Mutations in a nanobody directed at a FeoA domain

A leucine sat in a short loop between two strands of the target, a ferrous iron transporter FeoA domain-containing protein from Chloroflexota, and the starting nanobody was modelled around it. All structures and binding effects described here were computed, and none was measured.

Target sequence: MTPPESGKIPASLRRAIETAPQQPLDAIVRVRSADDETQSRLEAAGLTVRYRLNLVPQFVVTGPGQALLSLADAEWLVGVEVDRSVHTWQ

Starting nanobody: QVQLQESGGGLVQPGGSLTLSCAASGYTSGIKAMGWFRQAPGKENEGVAAISTSGGYTTYADSVKGRFTISRDNAKDTVYLRMNSLKPEDTAIYYCASQTVERRTGVAIRYWGQGTQVTVSS

Predicted complex (target, then binder):
Amino acid sequence: MTPPESGKIPASLRRAIETAPQQPLDAIVRVRSADDETQSRLEAAGLTVRYRLNLVPQFVVTGPGQALLSLADAEWLVGVEVDRSVHTWQ
Amino acid sequence: QVQLQESGGGLVQPGGSLTLSCAASGYTSGIKAMGWFRQAPGKENEGVAAISTSGGYTTYADSVKGRFTISRDNAKDTVYLRMNSLKPEDTAIYYCASQTVERRTGVAIRYWGQGTQVTVSS
């Protein structure tokens, strides 16, 4: 029996979150519209929005991975990936 | 500070093709998305296509979907807009835009190029 298909959260990311659900991570969240309501829904799920893009409909968030899983079936969610762009030059 | 330089505009007949290029320079490591807007005489700016730096995800205006393709050369900080099946209503000044996020503050800043004219007429 396979779990319900999300498609929006890659299987490898889902497995990583399930291993450490409270571990904070940085993620790019692709959405249908990058509006204030969507931002509020992300925040209500326990994520902190680091920034919003409007050239492409995306938010960059930080928070526990289980908060991302809680959104897996939201109709306004298009996809999620880990944000590697937080790497800093030191 | 990001500088954007467009090229590739010109005059083309209906049904024809053009490819626009936009090269970014300066603080390019902060660029999170690049894209194209257009402005026809007497009209407001219209978003045409955009591509994200991470993952290469694209978005298109409905009026160009299936005819225009945006792509990015990650090695050169350059985006391209391939425009096929051009129509007179595609006539506009096309502007490249970037959305850059300042690392320290998280503030998203949009930078614009100077624009390149595309004219579709018989």

Residues were numbered sequentially along each chain, without an antibody numbering scheme. The leucine, target L55, was surrounded by binder A33, F37, A50, Q99 and R110. Nearby, binder K32 lay against target Y51 and L53, while CDR2 reached target R30, V56 and E81. Each design was compared with its parent, the best design up to that point.

Judged against the starting parent, Q99E conferred improved predicted binding. Like the glutamine, this CDR3 glutamate touched target L53 and L55 and hydrogen-bonded to the backbone of N54 and L55. It gave up a further bond to N54 but rested against that residue. A carboxylate may accept backbone hydrogen bonds more strongly than an amide, although the contacts alone did not explain the gain. Q99E was carried forward.

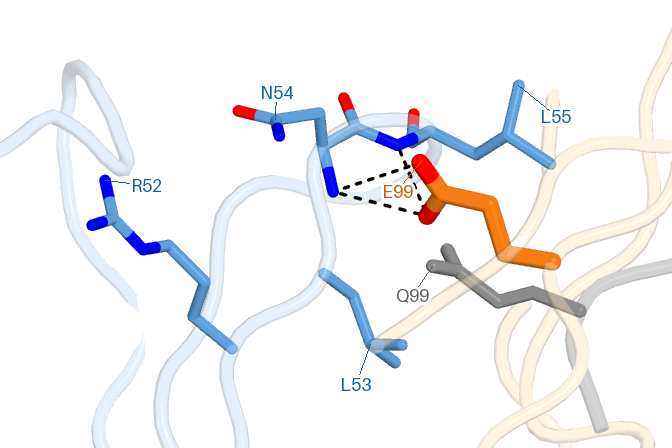
Q99E beside target R52, L53, N54 and L55, with the old side chain gray, the new one orange and target residues blue. The close-ups each come from a single predicted structure, whose polar contacts are dashed; some don't hold up in repeat predictions, and the text doesn't count them.

With E99H applied, binding was presumably much reduced. The complex could not be modelled reliably, so no new contacts could be assigned. A rigid imidazole probably substituted poorly for the carboxylate at the target's loop.

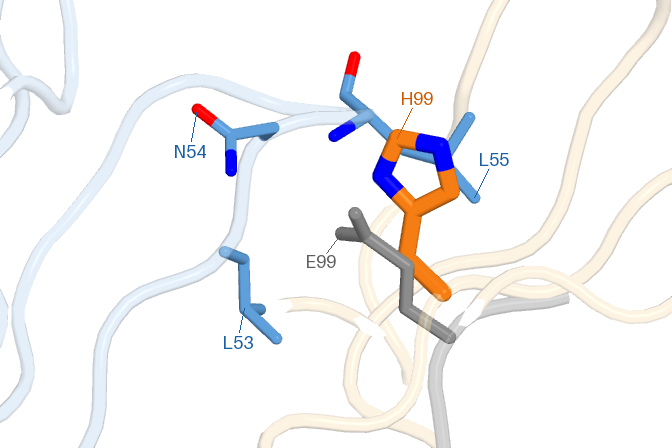
E99H laid onto the parent's pose, near target L53, N54 and L55.

The prediction for K32T+R110H was severely impaired binding. In the parent, K32 in CDR1 had lain against target Y51 and L53, and R110 in CDR3 against L55. Both long side chains were shortened, but without a dependable structure the loss could not be traced to either.

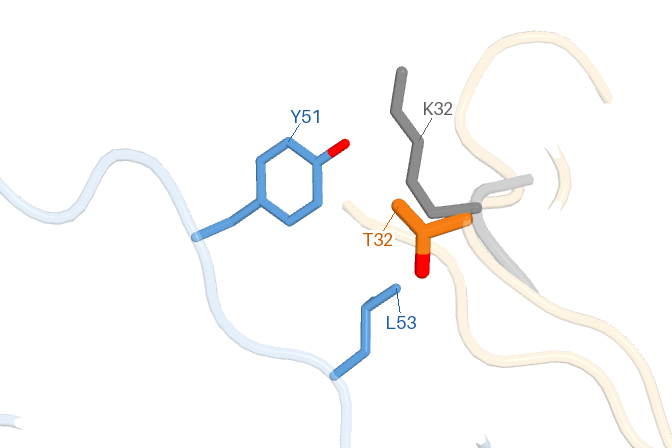
K32T laid onto the parent's pose, near target Y51 and L53.

By the model's reckoning, G35Y+G55N was a far weaker binder than the parent. Binder G35 in CDR1 had only grazed target L55, and G55 in CDR2 had grazed I28 and E81. Either new side chain might have crowded the interface, and the placement of the variant was too uncertain to tell.

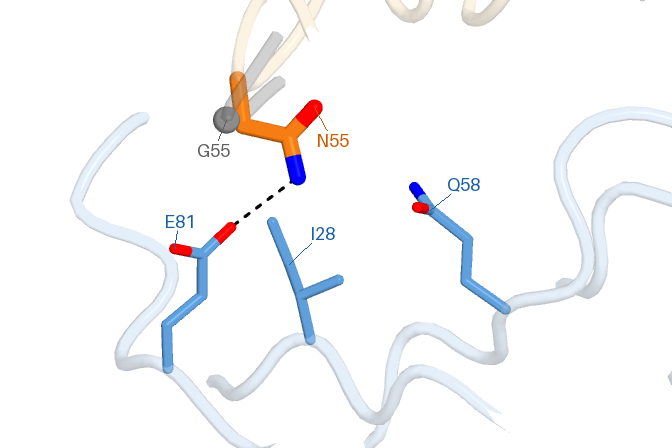
G55N with target I28, Q58 and E81.

Relative to the parent, M34L+Y57K diminished predicted binding. Binder position 34 remained marginal to target L55. In CDR2, Y57 had contacted target R30 and hydrogen-bonded to E81, whereas the lysine formed a salt bridge with E81 but brought its positive charge close to R30. Repulsion may have outweighed the bridge, though the two mutations were not separated.

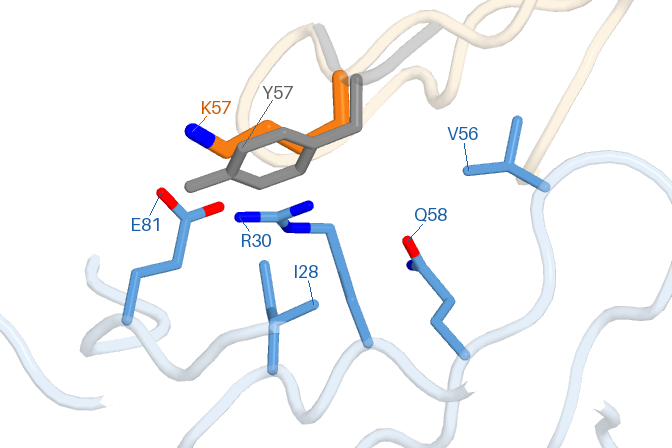
Y57K with target R30, E81 and their neighbours.

With V101D in place, binding was expected to fall. Both side chains at this CDR3 position touched target Y51, but the nanobody shifted on the target. A carboxylate was probably a poorer partner for the aromatic ring than the nonpolar valine.

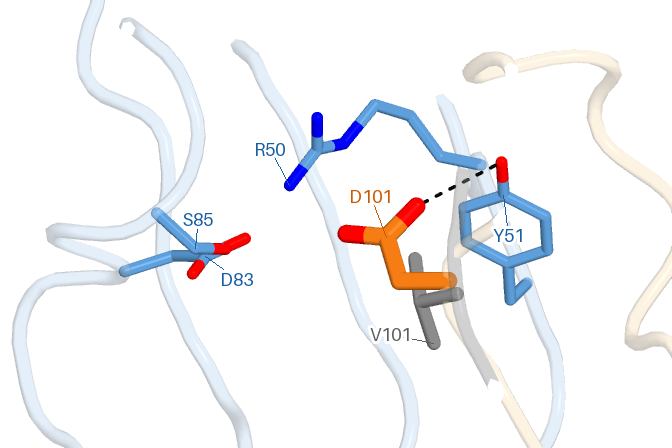
V101D near target R50, Y51, D83 and S85, with the old binder laid onto the new pose.

For G55N alone, the model returned improved binding. Where the glycine had hardly reached target I28 and E81, the asparagine contacted both and hydrogen-bonded to E81, apparently filling a gap with a suitable donor. This pointed to G35Y as the likely liability in the earlier pair. G55N joined Q99E in the parent.

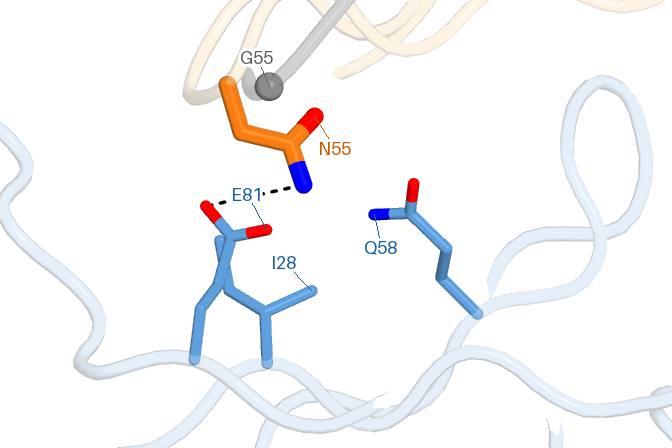
G55N beside target I28, Q58 and E81.

S54L+T59Y was reckoned a stronger binder than its parent. In CDR2, the leucine settled against target I28, which the serine had scarcely met. The tyrosine kept the threonine's contact with target V56, extended to P57 and hydrogen-bonded to Q58. Binder A33 and S52 also gained contact with V56 as Y57 lost it, and S52 bonded to Q58. Wider nonpolar coverage and the new bonds plausibly both helped, but neither mutation could be credited alone. Both were retained.

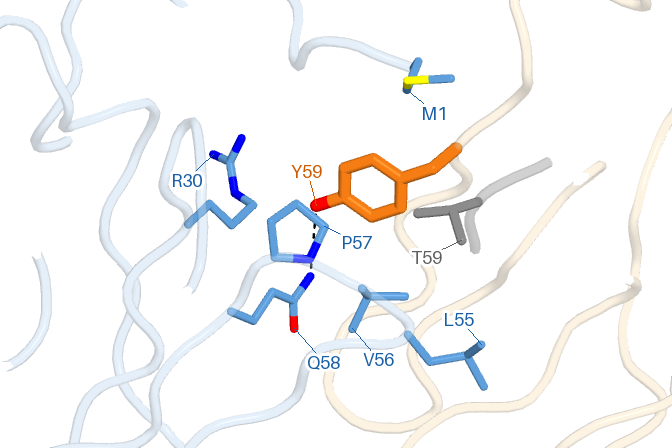
T59Y with target V56, P57, Q58 and surrounding residues.

Against this new parent, S52T greatly diminished predicted binding. The threonine still touched target V56 but lost the serine's hydrogen bond to Q58. Binder N55 and Y59 lost their bonds to Q58 too, and A33 left V56. One added methyl group seemed enough to disrupt a closely fitted polar network.

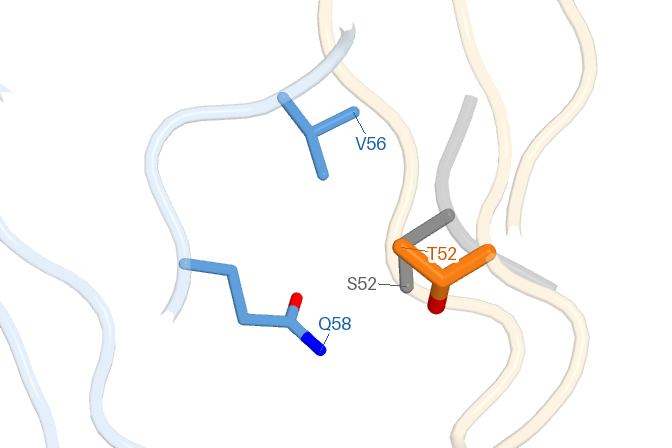
S52T with target V56 and Q58.

With G35D applied, binding was presumably reduced. The aspartate pressed against target L55, and the nanobody moved. Binder A33 exchanged L55 and V56 for L53, while K32 lost L53. As with G35Y, the likely difficulty was a side chain entering space needed by the target's leucine, here with the added cost of a charge.

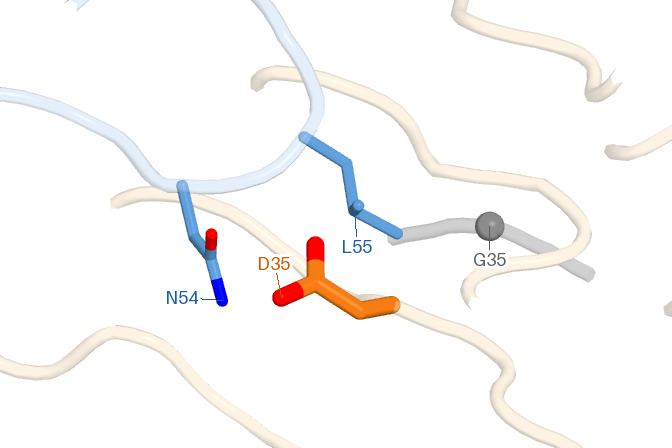
G35D with target N54 and L55.

The model's result for E99L was sharply impaired binding. Leucine preserved the contacts with target L53 and L55, but its side chain could not hydrogen-bond to the backbone of N54 and L55. Binder K32 also lost Y51, and A97 lost L55. Nonpolar contact was apparently no substitute for those bonds.

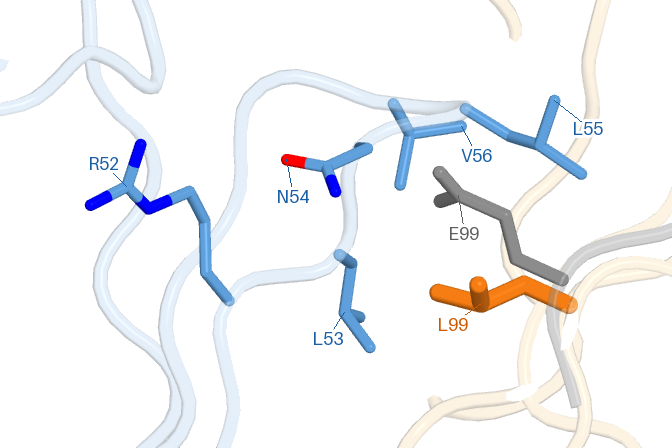
E99L with target R52 through V56.

E99H, now made in the current parent, was reckoned a far weaker binder. The histidine touched target L53, N54 and L55 and hydrogen-bonded to N54, including its backbone, but missed the backbone of L55. Only glutamine and glutamate had bonded to both backbone positions, suggesting that this double grip mattered.

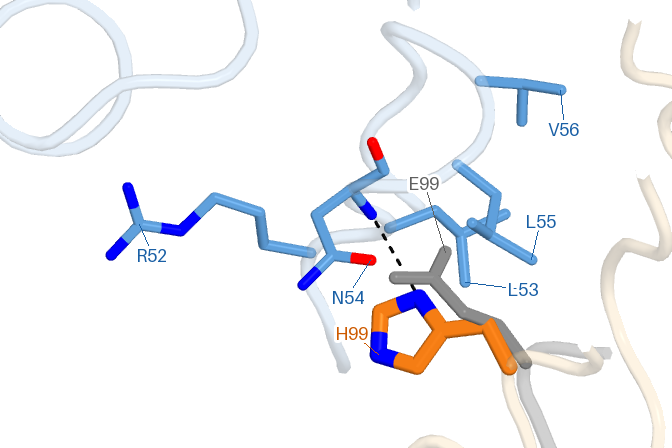
E99H with target R52 through V56.

Compared with the parent, A97Y conferred diminished predicted binding. The tyrosine touched target L55, as this CDR3 alanine had, but framework F37 lost its contact with L55 and binder N55 no longer rested against E81. The ring was probably too large for the pocket around the leucine.

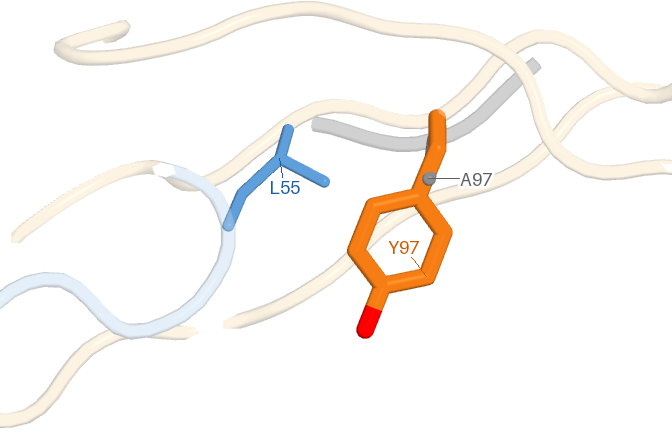
A97Y with target L55.

With A50F+S52D in CDR2, binding was expected to weaken. The phenylalanine kept the alanine's contact with target L55, and the aspartate kept a hydrogen bond to Q58 but left V56. Binder N55 lost its bonds to Q58 and E81, although Y57 gained one to E81. Crowding at L55 or a disturbed polar network could each have been responsible.

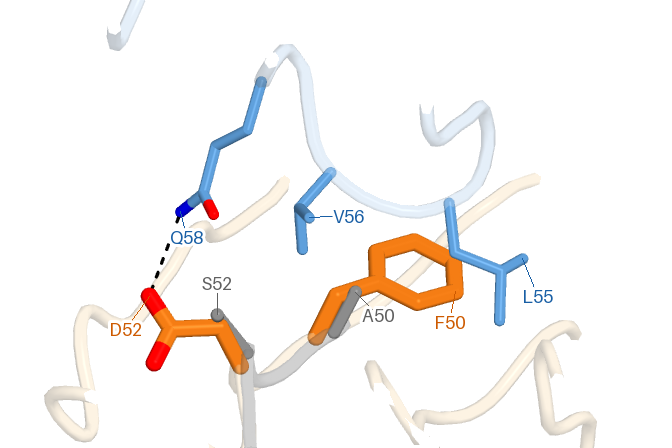
A50F+S52D with target L55, V56 and Q58.

For Y59K, the computed effect was impaired binding. The lysine only brushed target L55 and P57, surrendering the tyrosine's contact with V56 and its bond to Q58. Binder Y57 also lost a hydrogen bond to R30. This supported a role for Y59, whose ring could cover the loop while its hydroxyl reached a polar partner.

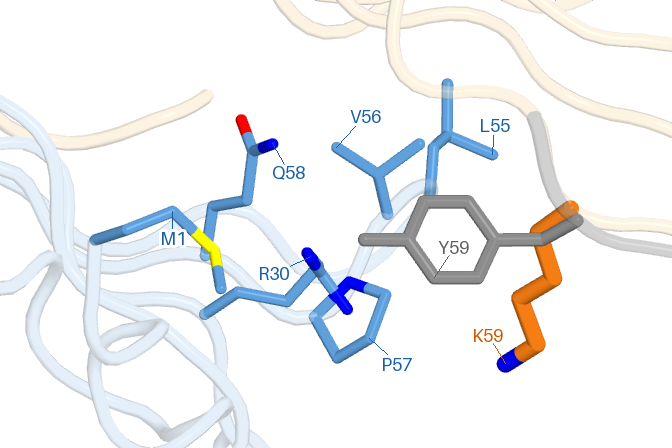
Y59K with target V56, P57, Q58 and surrounding residues.

By the model's reckoning, K32I+E99S bound far more weakly than the parent. The isoleucine kept target L53 but exchanged Y51 for W89. The short serine hydrogen-bonded to N54 and touched L55, yet lacked both of the glutamate's backbone bonds, and binder R110 took up one to N54. The loss agreed with the other replacements of E99, although K32I may have contributed.

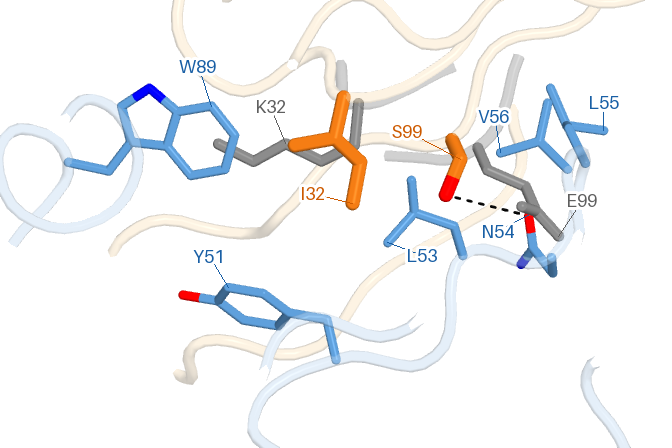
K32I+E99S with target Y51, L53 through V56, and W89.

Judged against the parent, R110V left predicted binding about the same. The arginine had by then only skimmed target N54 and L55. The valine contacted L55 and binder E99 gained a bond to N54, with no evident net benefit. The parent was kept.

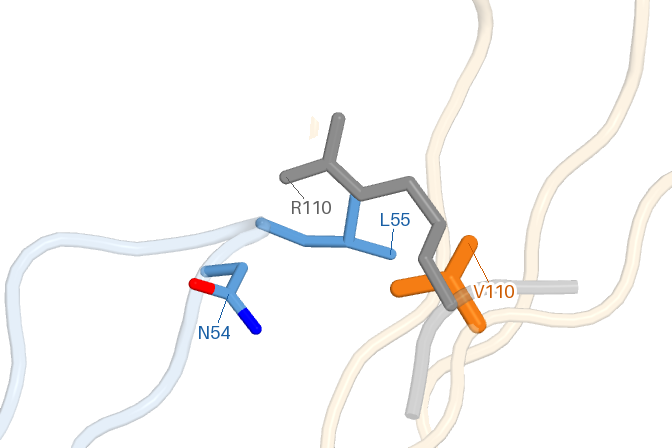
R110V with target N54 and L55.

The best design overall was therefore S54L+G55N+T59Y+Q99E. It was predicted to bind far better than the starting nanobody, and its interface was modelled with confidence.

Final sequence: QVQLQESGGGLVQPGGSLTLSCAASGYTSGIKAMGWFRQAPGKENEGVAAISTLNGYTYYADSVKGRFTISRDNAKDTVYLRMNSLKPEDTAIYYCASETVERRTGVAIRYWGQGTQVTVSS

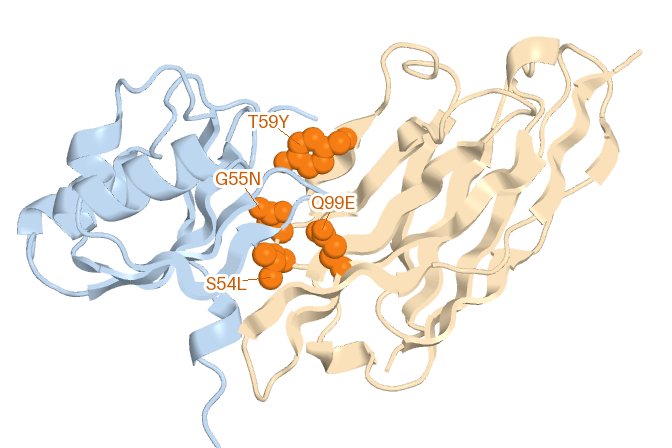
The final complex, with the target pale blue, the binder pale orange and side chains that differ from the start shown as orange spheres.

The predictions favored a binder that enclosed target L55 while hydrogen-bonding to the backbone of its loop. Glutamate at binder position 99 did this best, ahead of glutamine and far ahead of histidine or leucine. The enclosure combined F37 with small residues at 33, 35, 50 and 97, and designs that added bulk or charge at 35, or a ring at 50 or 97, were disfavored. On one flank, target Y51 and L53 were covered by binder K32 and V101, and valine was preferred to aspartate at 101. Position 110 tolerated either arginine or valine.

On the other flank, the predictions favored S52, N55 and Y59 as hydrogen-bond partners for target Q58, with N55 also serving E81 and Y59 covering V56 and P57. The best design also placed L54 against target I28 and Y57 against R30. The changes to avoid there were a branched side chain at 52, lysine at 59 and, less certainly, a positive charge at 57 beside the target's arginine.